Interviewer: The target is a bacterial MmcQ/YjbR family DNA-binding protein, with this sequence: MRTRKEVIEFCMSLKQVYEDYPFHDSNWTLMRHEMNKKTFAFIFERNGHIWVNIKCDPEWILVWRETYDSVVPAFHMNKKYWNSIILDGSVPDEDIKRMIGESYDLIQAGIRRQK

The starting minibinder is: MEKEELYEELVKYMELYADRLLREKKDISLEEIARAVRDFAPRLARAYRILVEGKGKTGKPIYKERYGLSPEEIDEVVEKAYKEIIEELKKKLE

Folding the sequences together gives this model.
């Protein structure tokens, strides 16, 4: 998994998801839950690669950073809760999908709360 | 997930971490890698014990145990995986 399209396709396979472009700069694709409008994945190009910002379980945030050179403190996000995945081929698809899916679940958990 | 699946996951991530250390530090010794993996192991074990699924209506966290294993059972599997990694590293570095 290396392209924006591949990431969008995976995110869309998760239920009740839409893509959004809230900025004039079309470089940022936001993958959001339909019900609460919250973003679980930010997809953007930087330094010749696709990056994905995802929210992490607090127990896993450092584990991912220590495991993969290409998982780093999130660009433009609260680094205490978010990582960036650099899609340079060094992170296997199964772990990319796992991190996105966990972000989806973490963000969805607030759905029944006030929007 | 069963103990065996947990063991395979732990070996996977400990190997990936050890391999990263070997790539990043040209003159790293077995003792240095073993110490680093030993320090990594508790964080990995903690990550497998508890998954926070969100918050309830009162703002309190909703916890879900990832494997249905006790902390003691997880620690046993972690120690087994750590010993395997150290034995593999000994063979590689000899």
């Amino acid at each position: 998994m290396r392209t924006r399209k591949e990431v969008i396709e995976f995110c869309m396979s998760l239920k009740q998801v839409y893509e959004d472009y809230p900025f004039h700069d079309s470089n940022w694709t936001l993958m959001r839950h339909e019900m609460n409008k919250k973003t679980f994945a930010f997809i953007f190009e930087r330094n010749g690669h696709i990056w994905v910002n995802i929210k992490c379980d607090p127990e896993w945030i450092l584990v991912w950073r220590e495991t993969y050179d290409s998982v780093v403190p999130a660009f433009h996000m609260n680094k205490k809760y978010w990582n960036s995945i650099i899609l340079d081929g060094s992170v296997p698809d199964e772990d990319i999908k796992r991190m996105i899916g966990e972000s989806y679940d973490l963000i969805q958990a607030g759905i029944r709360r006030q929007k | 997930m069963e103990k065996e699946e947990l063991y395979e996951e732990l070996v996977k991530y400990m190997e990936l971490y050890a391999d990263r250390l070997l790539r990043e530090k040209k003159d790293i010794s077995l003792e240095e890698i073993a110490r680093a993996v030993r320090d990594f192991a508790p964080r990995l074990a903690r990550a497998y014990r508890i998954l926070v699924e969100g918050k309830g209506k009162t703002g309190k966290p909703i916890y879900k145990e990832r494997y249905g294993l006790s902390p003691e059972e997880i620690d046993e599997v972690v120690e087994k995986a750590y010993k395997e990694i150290i034995e593999e590293l000994k063979k590689k570095l000899e």

How does it sit on the target?

Designer: It has no reliably predicted placement. Every structure and outcome we discuss comes from computation, with no experimental test behind it.

Interviewer: What's the verdict on asparagine in place of Tyr13, in the binder's first helix, with histidine in place of Leu51, in its second?

Designer: Unfavourable, with weaker predicted binding. Both mutations trade hydrophobic surface for polar groups, but neither design docks clearly enough to show why that matters. The starting design remains the template, the one we build on.

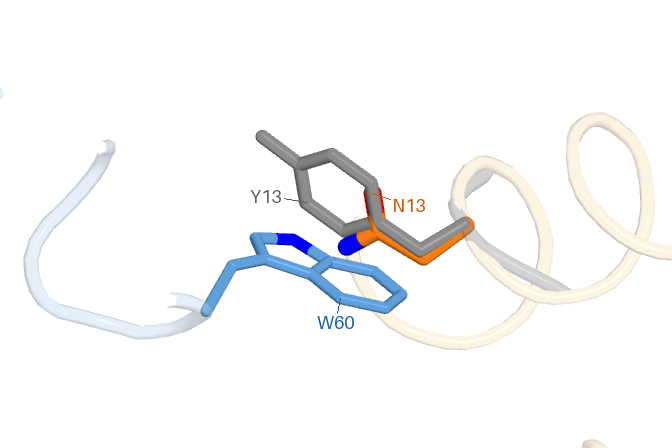
Asparagine in place of Tyr13 near target Trp60, with the old binder overlaid on the new pose, the old side chain gray, the new orange and target residues blue. These views use one predicted model apiece and draw its polar contacts as dashes; the text goes by what most predictions agree on, which may be fewer bonds.

Interviewer: Would you keep or drop a design with leucine in place of Arg20, arginine in place of Leu51 and glutamate in place of Arg66?

Designer: Drop it; predicted binding suffers. Charge changes on both of those helices and in a loop, with no dependable contacts to explain the loss.

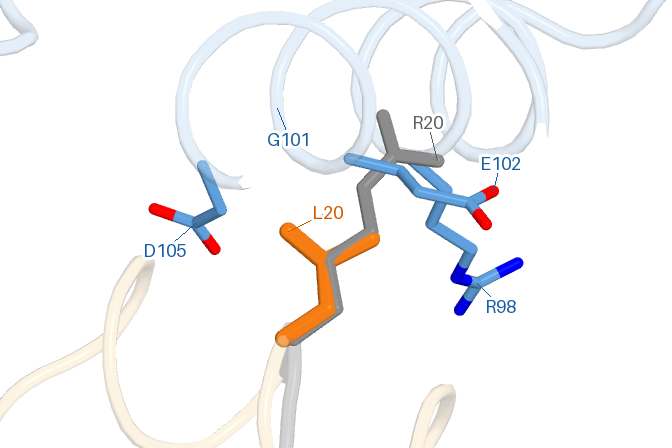
Leucine in place of Arg20, with target Arg98, Glu102 and Asp105.

Interviewer: Does lysine in place of Tyr13, alone, enhance affinity over the template?

Designer: No, predicted affinity is diminished. A flexible, positive chain seems a poor substitute for this aromatic ring, though the placement remains uncertain.

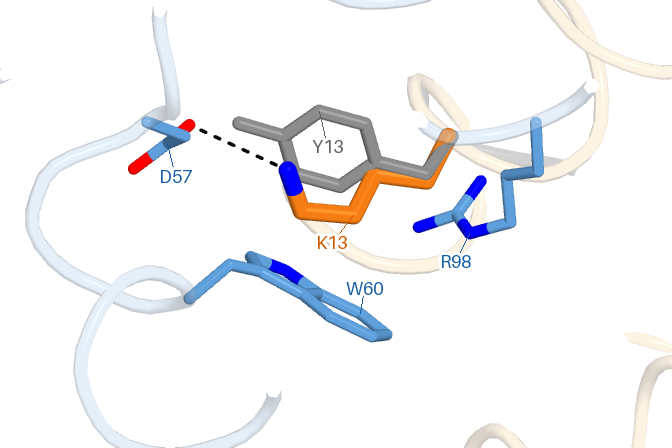
Lysine in place of Tyr13, with target Asp57, Trp60 and Arg98.

Interviewer: How is recognition altered by isoleucine in place of Arg20, asparagine in place of Phe40 and phenylalanine in place of Leu51?

Designer: Modelled recognition worsens. The first helix loses a charge, while the second loses one ring and gains another. Without a settled pose, I can't say which matters.

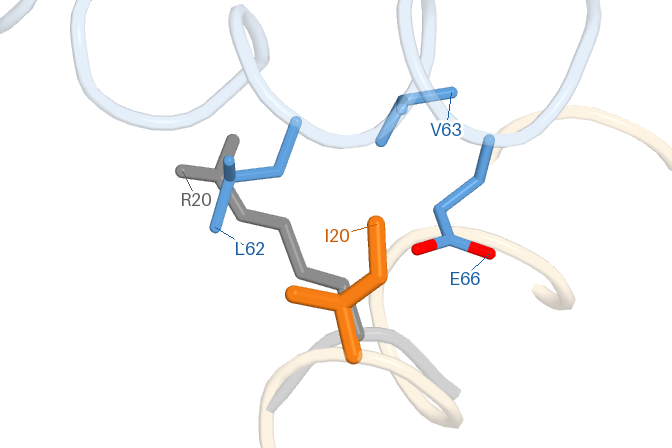
Isoleucine in place of Arg20, with target Leu62, Val63 and Glu66.

Interviewer: What's the verdict on methionine in place of Ala47 and tyrosine in place of Gly54?

Designer: Unfavourable; binding is predicted to weaken. Both add bulk, in the second helix and a loop respectively, but there are no trustworthy contacts to confirm crowding.

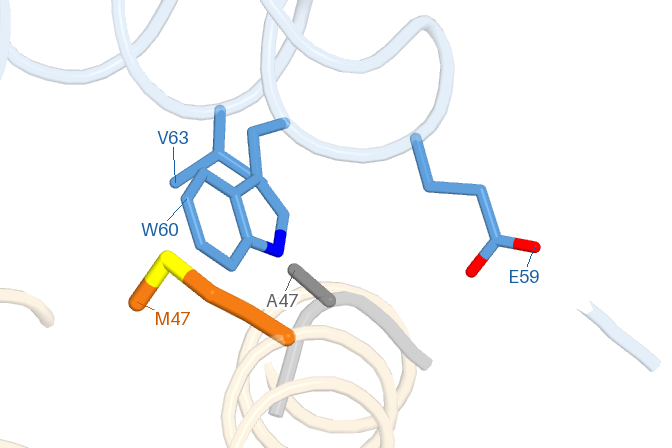
Methionine in place of Ala47, with target Glu59, Trp60 and Val63.

Interviewer: Would you keep arginine in place of Tyr13, proline in place of Leu16, asparagine in place of Leu51 and valine in place of Lys55?

Designer: Drop them; computed binding suffers. Proline cannot donate a backbone hydrogen bond and may disturb the first helix, but that is a guess, given four mutations and no clear docking.

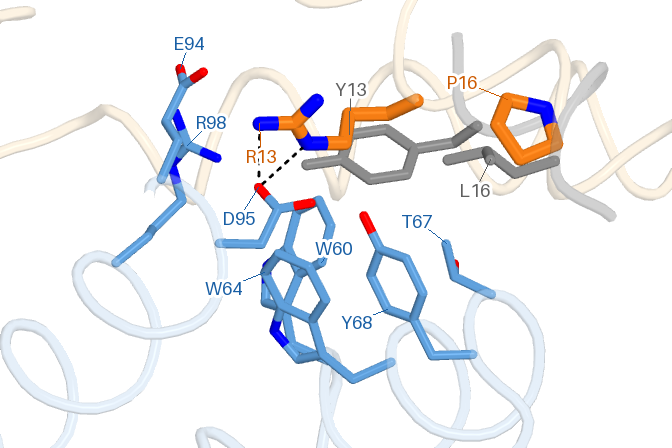
Arginine in place of Tyr13 and proline in place of Leu16, with target Trp64, Thr67, Tyr68 and Asp95.

Interviewer: Does tyrosine in place of Gly56 enhance affinity?

Designer: Yes, predicted affinity is enhanced, and the binder now takes a defined pose. From its loop, Tyr56 hydrogen-bonds to target Asp57 and rests against target Leu106. A ring tipped with a hydroxyl plausibly suits this mixed polar and greasy patch. This becomes the template.

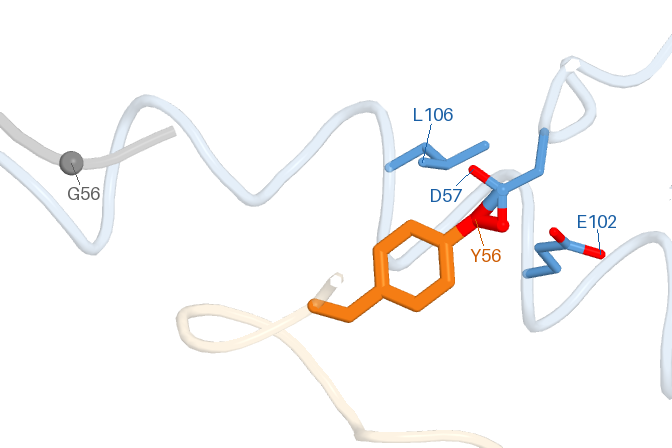
Tyrosine in place of Gly56, with target Asp57, Glu102 and Leu106.

Interviewer: How do proline in place of Tyr13 and glutamate in place of Lys55 alter recognition?

Designer: Predicted recognition worsens sharply, and the pose becomes uncertain. In the template, Tyr13 lies against target Trp64, Thr67 and Asp95 and hydrogen-bonds to Asp95 and Arg98, whereas binder Lys55 has no lasting partner. I suspect the proline, which removes that network and may bend the helix.

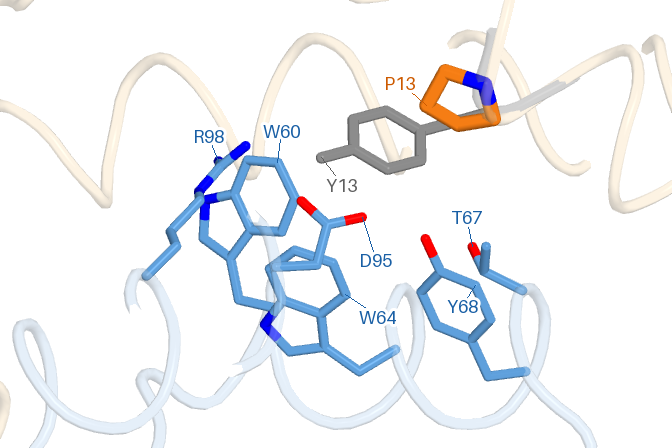
Proline in place of Tyr13, overlaid on the earlier pose, with target Trp64, Thr67, Asp95 and Arg98.

Interviewer: What's the verdict on tryptophan in place of Tyr48?

Designer: Very unfavourable, with much weaker predicted binding. Tyr48, in the second helix, leans on target Trp60. With tryptophan the binder has no reliable placement, suggesting the larger ring fits poorly.

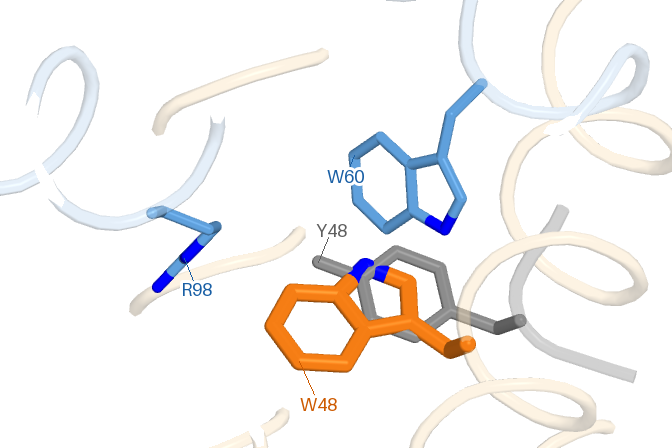
Tryptophan in place of Tyr48, with target Trp60 and Arg98.

Interviewer: Would you keep phenylalanine in place of Tyr13, leucine in place of Arg23 and serine in place of Tyr56?

Designer: Drop them; predicted binding suffers badly, and the defined pose is lost. The binder gives up Tyr13's hydrogen-bonding hydroxyl, Arg23's salt bridge to target Asp69 and Tyr56's ring against target Leu106. Any of these could contribute.

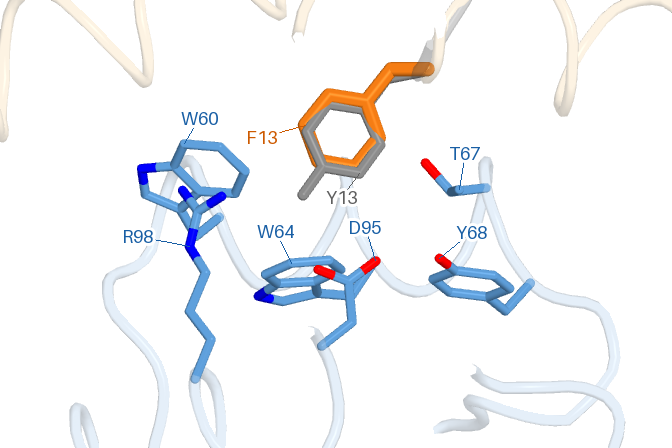
Phenylalanine in place of Tyr13, overlaid on the earlier pose, with target Trp64, Asp95 and Arg98.

Interviewer: Is affinity enhanced by phenylalanine in place of Tyr17, lysine in place of Arg20, threonine in place of Ile50 and glutamate in place of Lys60?

Designer: Yes, computed affinity is enhanced, and all four enter the template. The contacts don't explain why. Phe17 still meets target Glu66, and Thr50 still meets target Glu59. Lys20 keeps the salt bridge to target Asp69 but loses arginine's hydrogen bonds to the backbone of target Arg65 and Glu66. Binder position 60 has no regular partner either way.

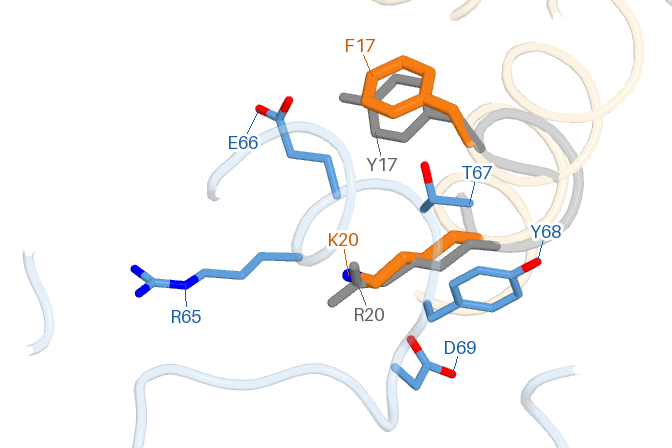
Lysine in place of Arg20 and phenylalanine in place of Tyr17, with target Arg65, Glu66 and Asp69.

Interviewer: How does recognition change with phenylalanine in place of Tyr48, leucine in place of Thr50, aspartate in place of Tyr63 and arginine in place of Glu76?

Designer: It is predicted to worsen greatly. Yet Phe48 still touches target Trp60, Leu50 still touches target Glu59, and the other two positions make no consistent contact before or after. The cause is unclear.

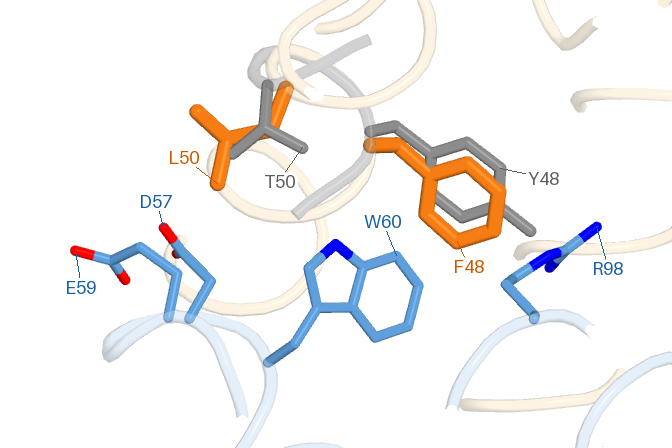
Leucine in place of Thr50 and phenylalanine in place of Tyr48, with target Glu59 and Trp60.

Interviewer: What's the verdict on lysine in place of Phe17 and tyrosine in place of Arg46?

Designer: Strongly unfavourable: predicted binding is far weaker and the placement doubtful. Phe17's ring against target Glu66 goes, as does Arg46's salt bridge to target Glu59. Neutral tyrosine cannot replace that charge pairing, though either mutation could be responsible.

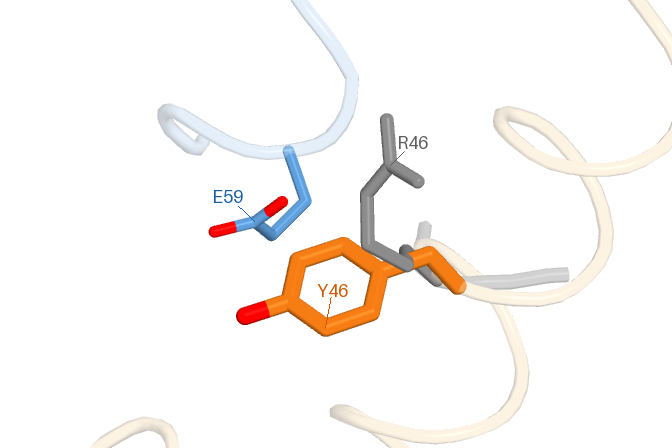
Tyrosine in place of Arg46, with target Glu59.

Interviewer: Would you keep aspartate in place of Lys20 and glutamine in place of Ala47?

Designer: Drop them; modelled binding suffers severely, and no clear pose survives. Aspartate probably repels target Asp69, the lysine's partner. Ala47 sits against target Glu59 and Trp60, its backbone hydrogen-bonded to Trp60, so glutamine may also lack room.

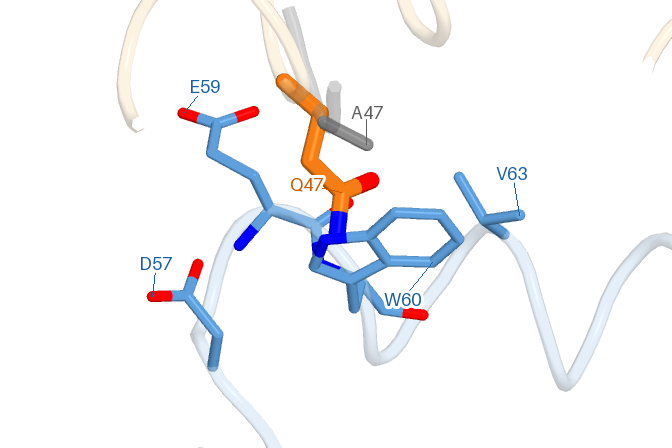
Glutamine in place of Ala47, overlaid on the earlier pose, with target Glu59 and Trp60.

Interviewer: Do glycine in place of Pro42, glycine in place of Ala47 and leucine in place of Ile62 enhance affinity?

Designer: Yes, predicted affinity is enhanced, making this the template. Gly47 gives up alanine's packing but keeps the backbone hydrogen bond to target Trp60. Binder Leu62 grazes target Asp105, and position 42 still has no steady partner.

The pose also shifts. Binder Leu44 moves from target Val63 to Trp60, and binder Arg43 leaves Val63. Tyr48 reaches target Arg98, while Lys20 exchanges packing against target Asp69 for a hydrogen bond to the backbone of target Arg65. Removing the methyl at 47 may let the helix reseat, but that mutation isn't isolated.

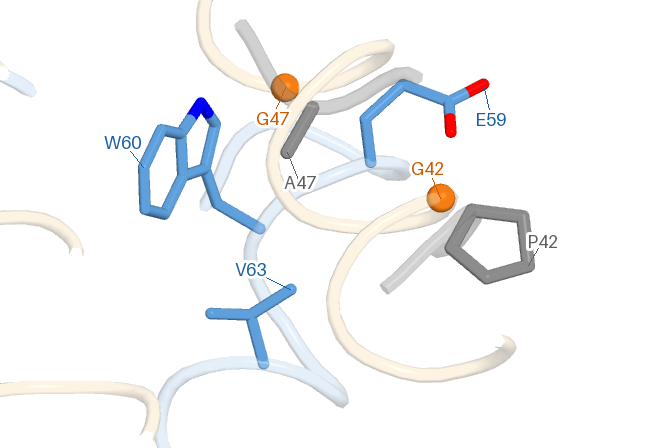
Glycine in place of both Ala47 and Pro42, with target Glu59, Trp60 and Val63.

Interviewer: How do leucine in place of Tyr56 and serine in place of Thr58 alter recognition?

Designer: Predicted recognition improves, and both join the template. By now Tyr56 only brushes target Arg112 and Arg113, and Leu56 just brushes target Ile111. Ser58 loses threonine's contact with target Gln108. The loop may no longer need its ring in this pose, but these contacts don't account for a gain.

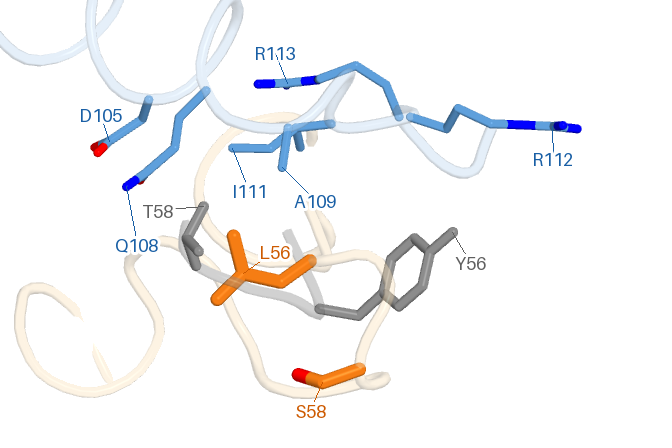
Leucine in place of Tyr56 and serine in place of Thr58, with target Gln108, Ile111, Arg112 and Arg113.

Interviewer: On this template, what's the verdict on tryptophan in place of Tyr48?

Designer: Very unfavourable again, with far weaker computed binding. Tryptophan lies against target Trp60 and Arg98 but loses tyrosine's hydrogen bond to Arg98, and the binder shifts. Tyr63 gains contact with target Arg98, while Tyr13 loses its hydrogen bond to it. Lys12's salt bridge to target Glu94 and Thr50's packing against target Arg113 also go. Tyrosine's size and hydroxyl may both matter.

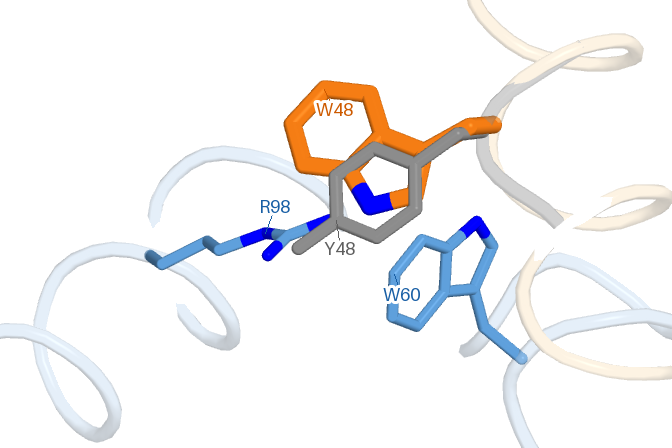
Tryptophan in place of Tyr48, with target Trp60 and Arg98.

Interviewer: Would you keep asparagine in place of both Glu9 and Lys20?

Designer: Drop that design; predicted binding suffers heavily. Two salt bridges disappear, Glu9's to target Arg98 and Lys20's to target Asp69. Asn9 finds no stable partner, and Asn20 only skims target Thr67. The pose moves, also breaking Lys12's bridge to target Glu94 and Tyr13's hydrogen bond to target Arg98. The charges probably help hold the first helix in position.

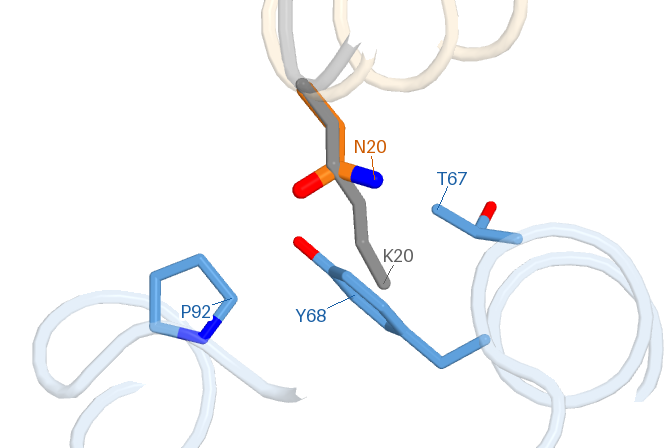
Asparagine in place of Lys20, with target Thr67, Tyr68 and Pro92.

Interviewer: Does isoleucine in place of Thr50 enhance affinity?

Designer: Yes, expected affinity is enhanced, so the original residue returns to the template. Thr50 touches target Arg113 and hydrogen-bonds to it through the backbone. Ile50 loses that bond but spreads across target Asp57, Pro58, Glu59 and Arg113, and the broader packing probably helps. Binder Arg43 also gains a salt bridge to target Glu59 and contact with target Leu62, while Tyr13 leaves target Thr67. A mutation carried along in a successful group, as this threonine is, can be worth retesting alone.

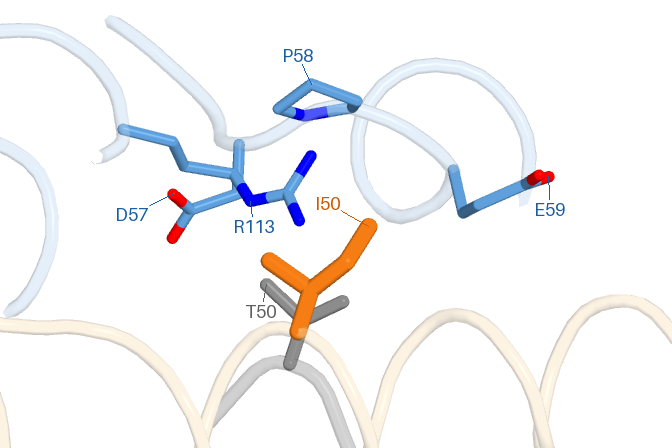
Isoleucine in place of Thr50, with target Asp57, Pro58, Glu59 and Arg113.

Interviewer: Which design is best overall?

Designer: That one, with a confidently modelled interface and far better predicted binding than the start. It carries Phe17, Lys20, Gly42, Gly47, Leu56, Ser58, Glu60 and Leu62, and reads: MEKEELYEELVKYMELFADKLLREKKDISLEEIARAVRDFAGRLARGYRILVEGKLKSGEPLYKERYGLSPEEIDEVVEKAYKEIIEELKKKLE

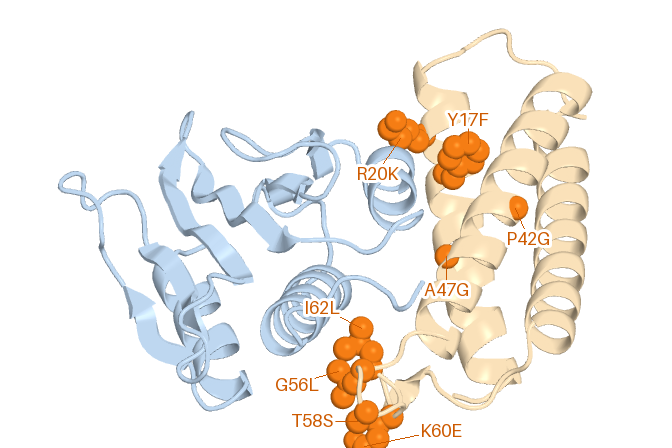
The whole final complex, with the target pale blue, the binder pale orange and side chains that differ from the start as orange spheres.

Interviewer: What does this target want from a binder?

Designer: The predictions favour two helices covering the target's hydrophobic surface around Trp60, Val63 and Trp64. Binder Tyr13 and Tyr48 combine ring packing with hydrogen bonds to target Arg98. Binder Leu16, Phe17, Phe40, Leu44, Ile50 and Leu51 supply hydrophobic packing around them, and a small residue at 47 lets the backbone meet target Trp60. In the binder's loop, Leu56, Leu62 and Tyr63 extend the interface to target Ala109, Asp105 and Asp57.

Around that core, they favour complementary charges: an acid at binder position 9 for target Arg98, and bases at 12 for target Glu94 and Asp95, at 20 and 23 for target Asp69, and at 43 and 46 for target Glu59.

They argue against replacing either helical tyrosine, removing those salt bridges, enlarging position 47 or putting proline in the first helix. Single mutations support Tyr13, Tyr48 and Ile50; the rest is inferred from contacts and grouped mutations.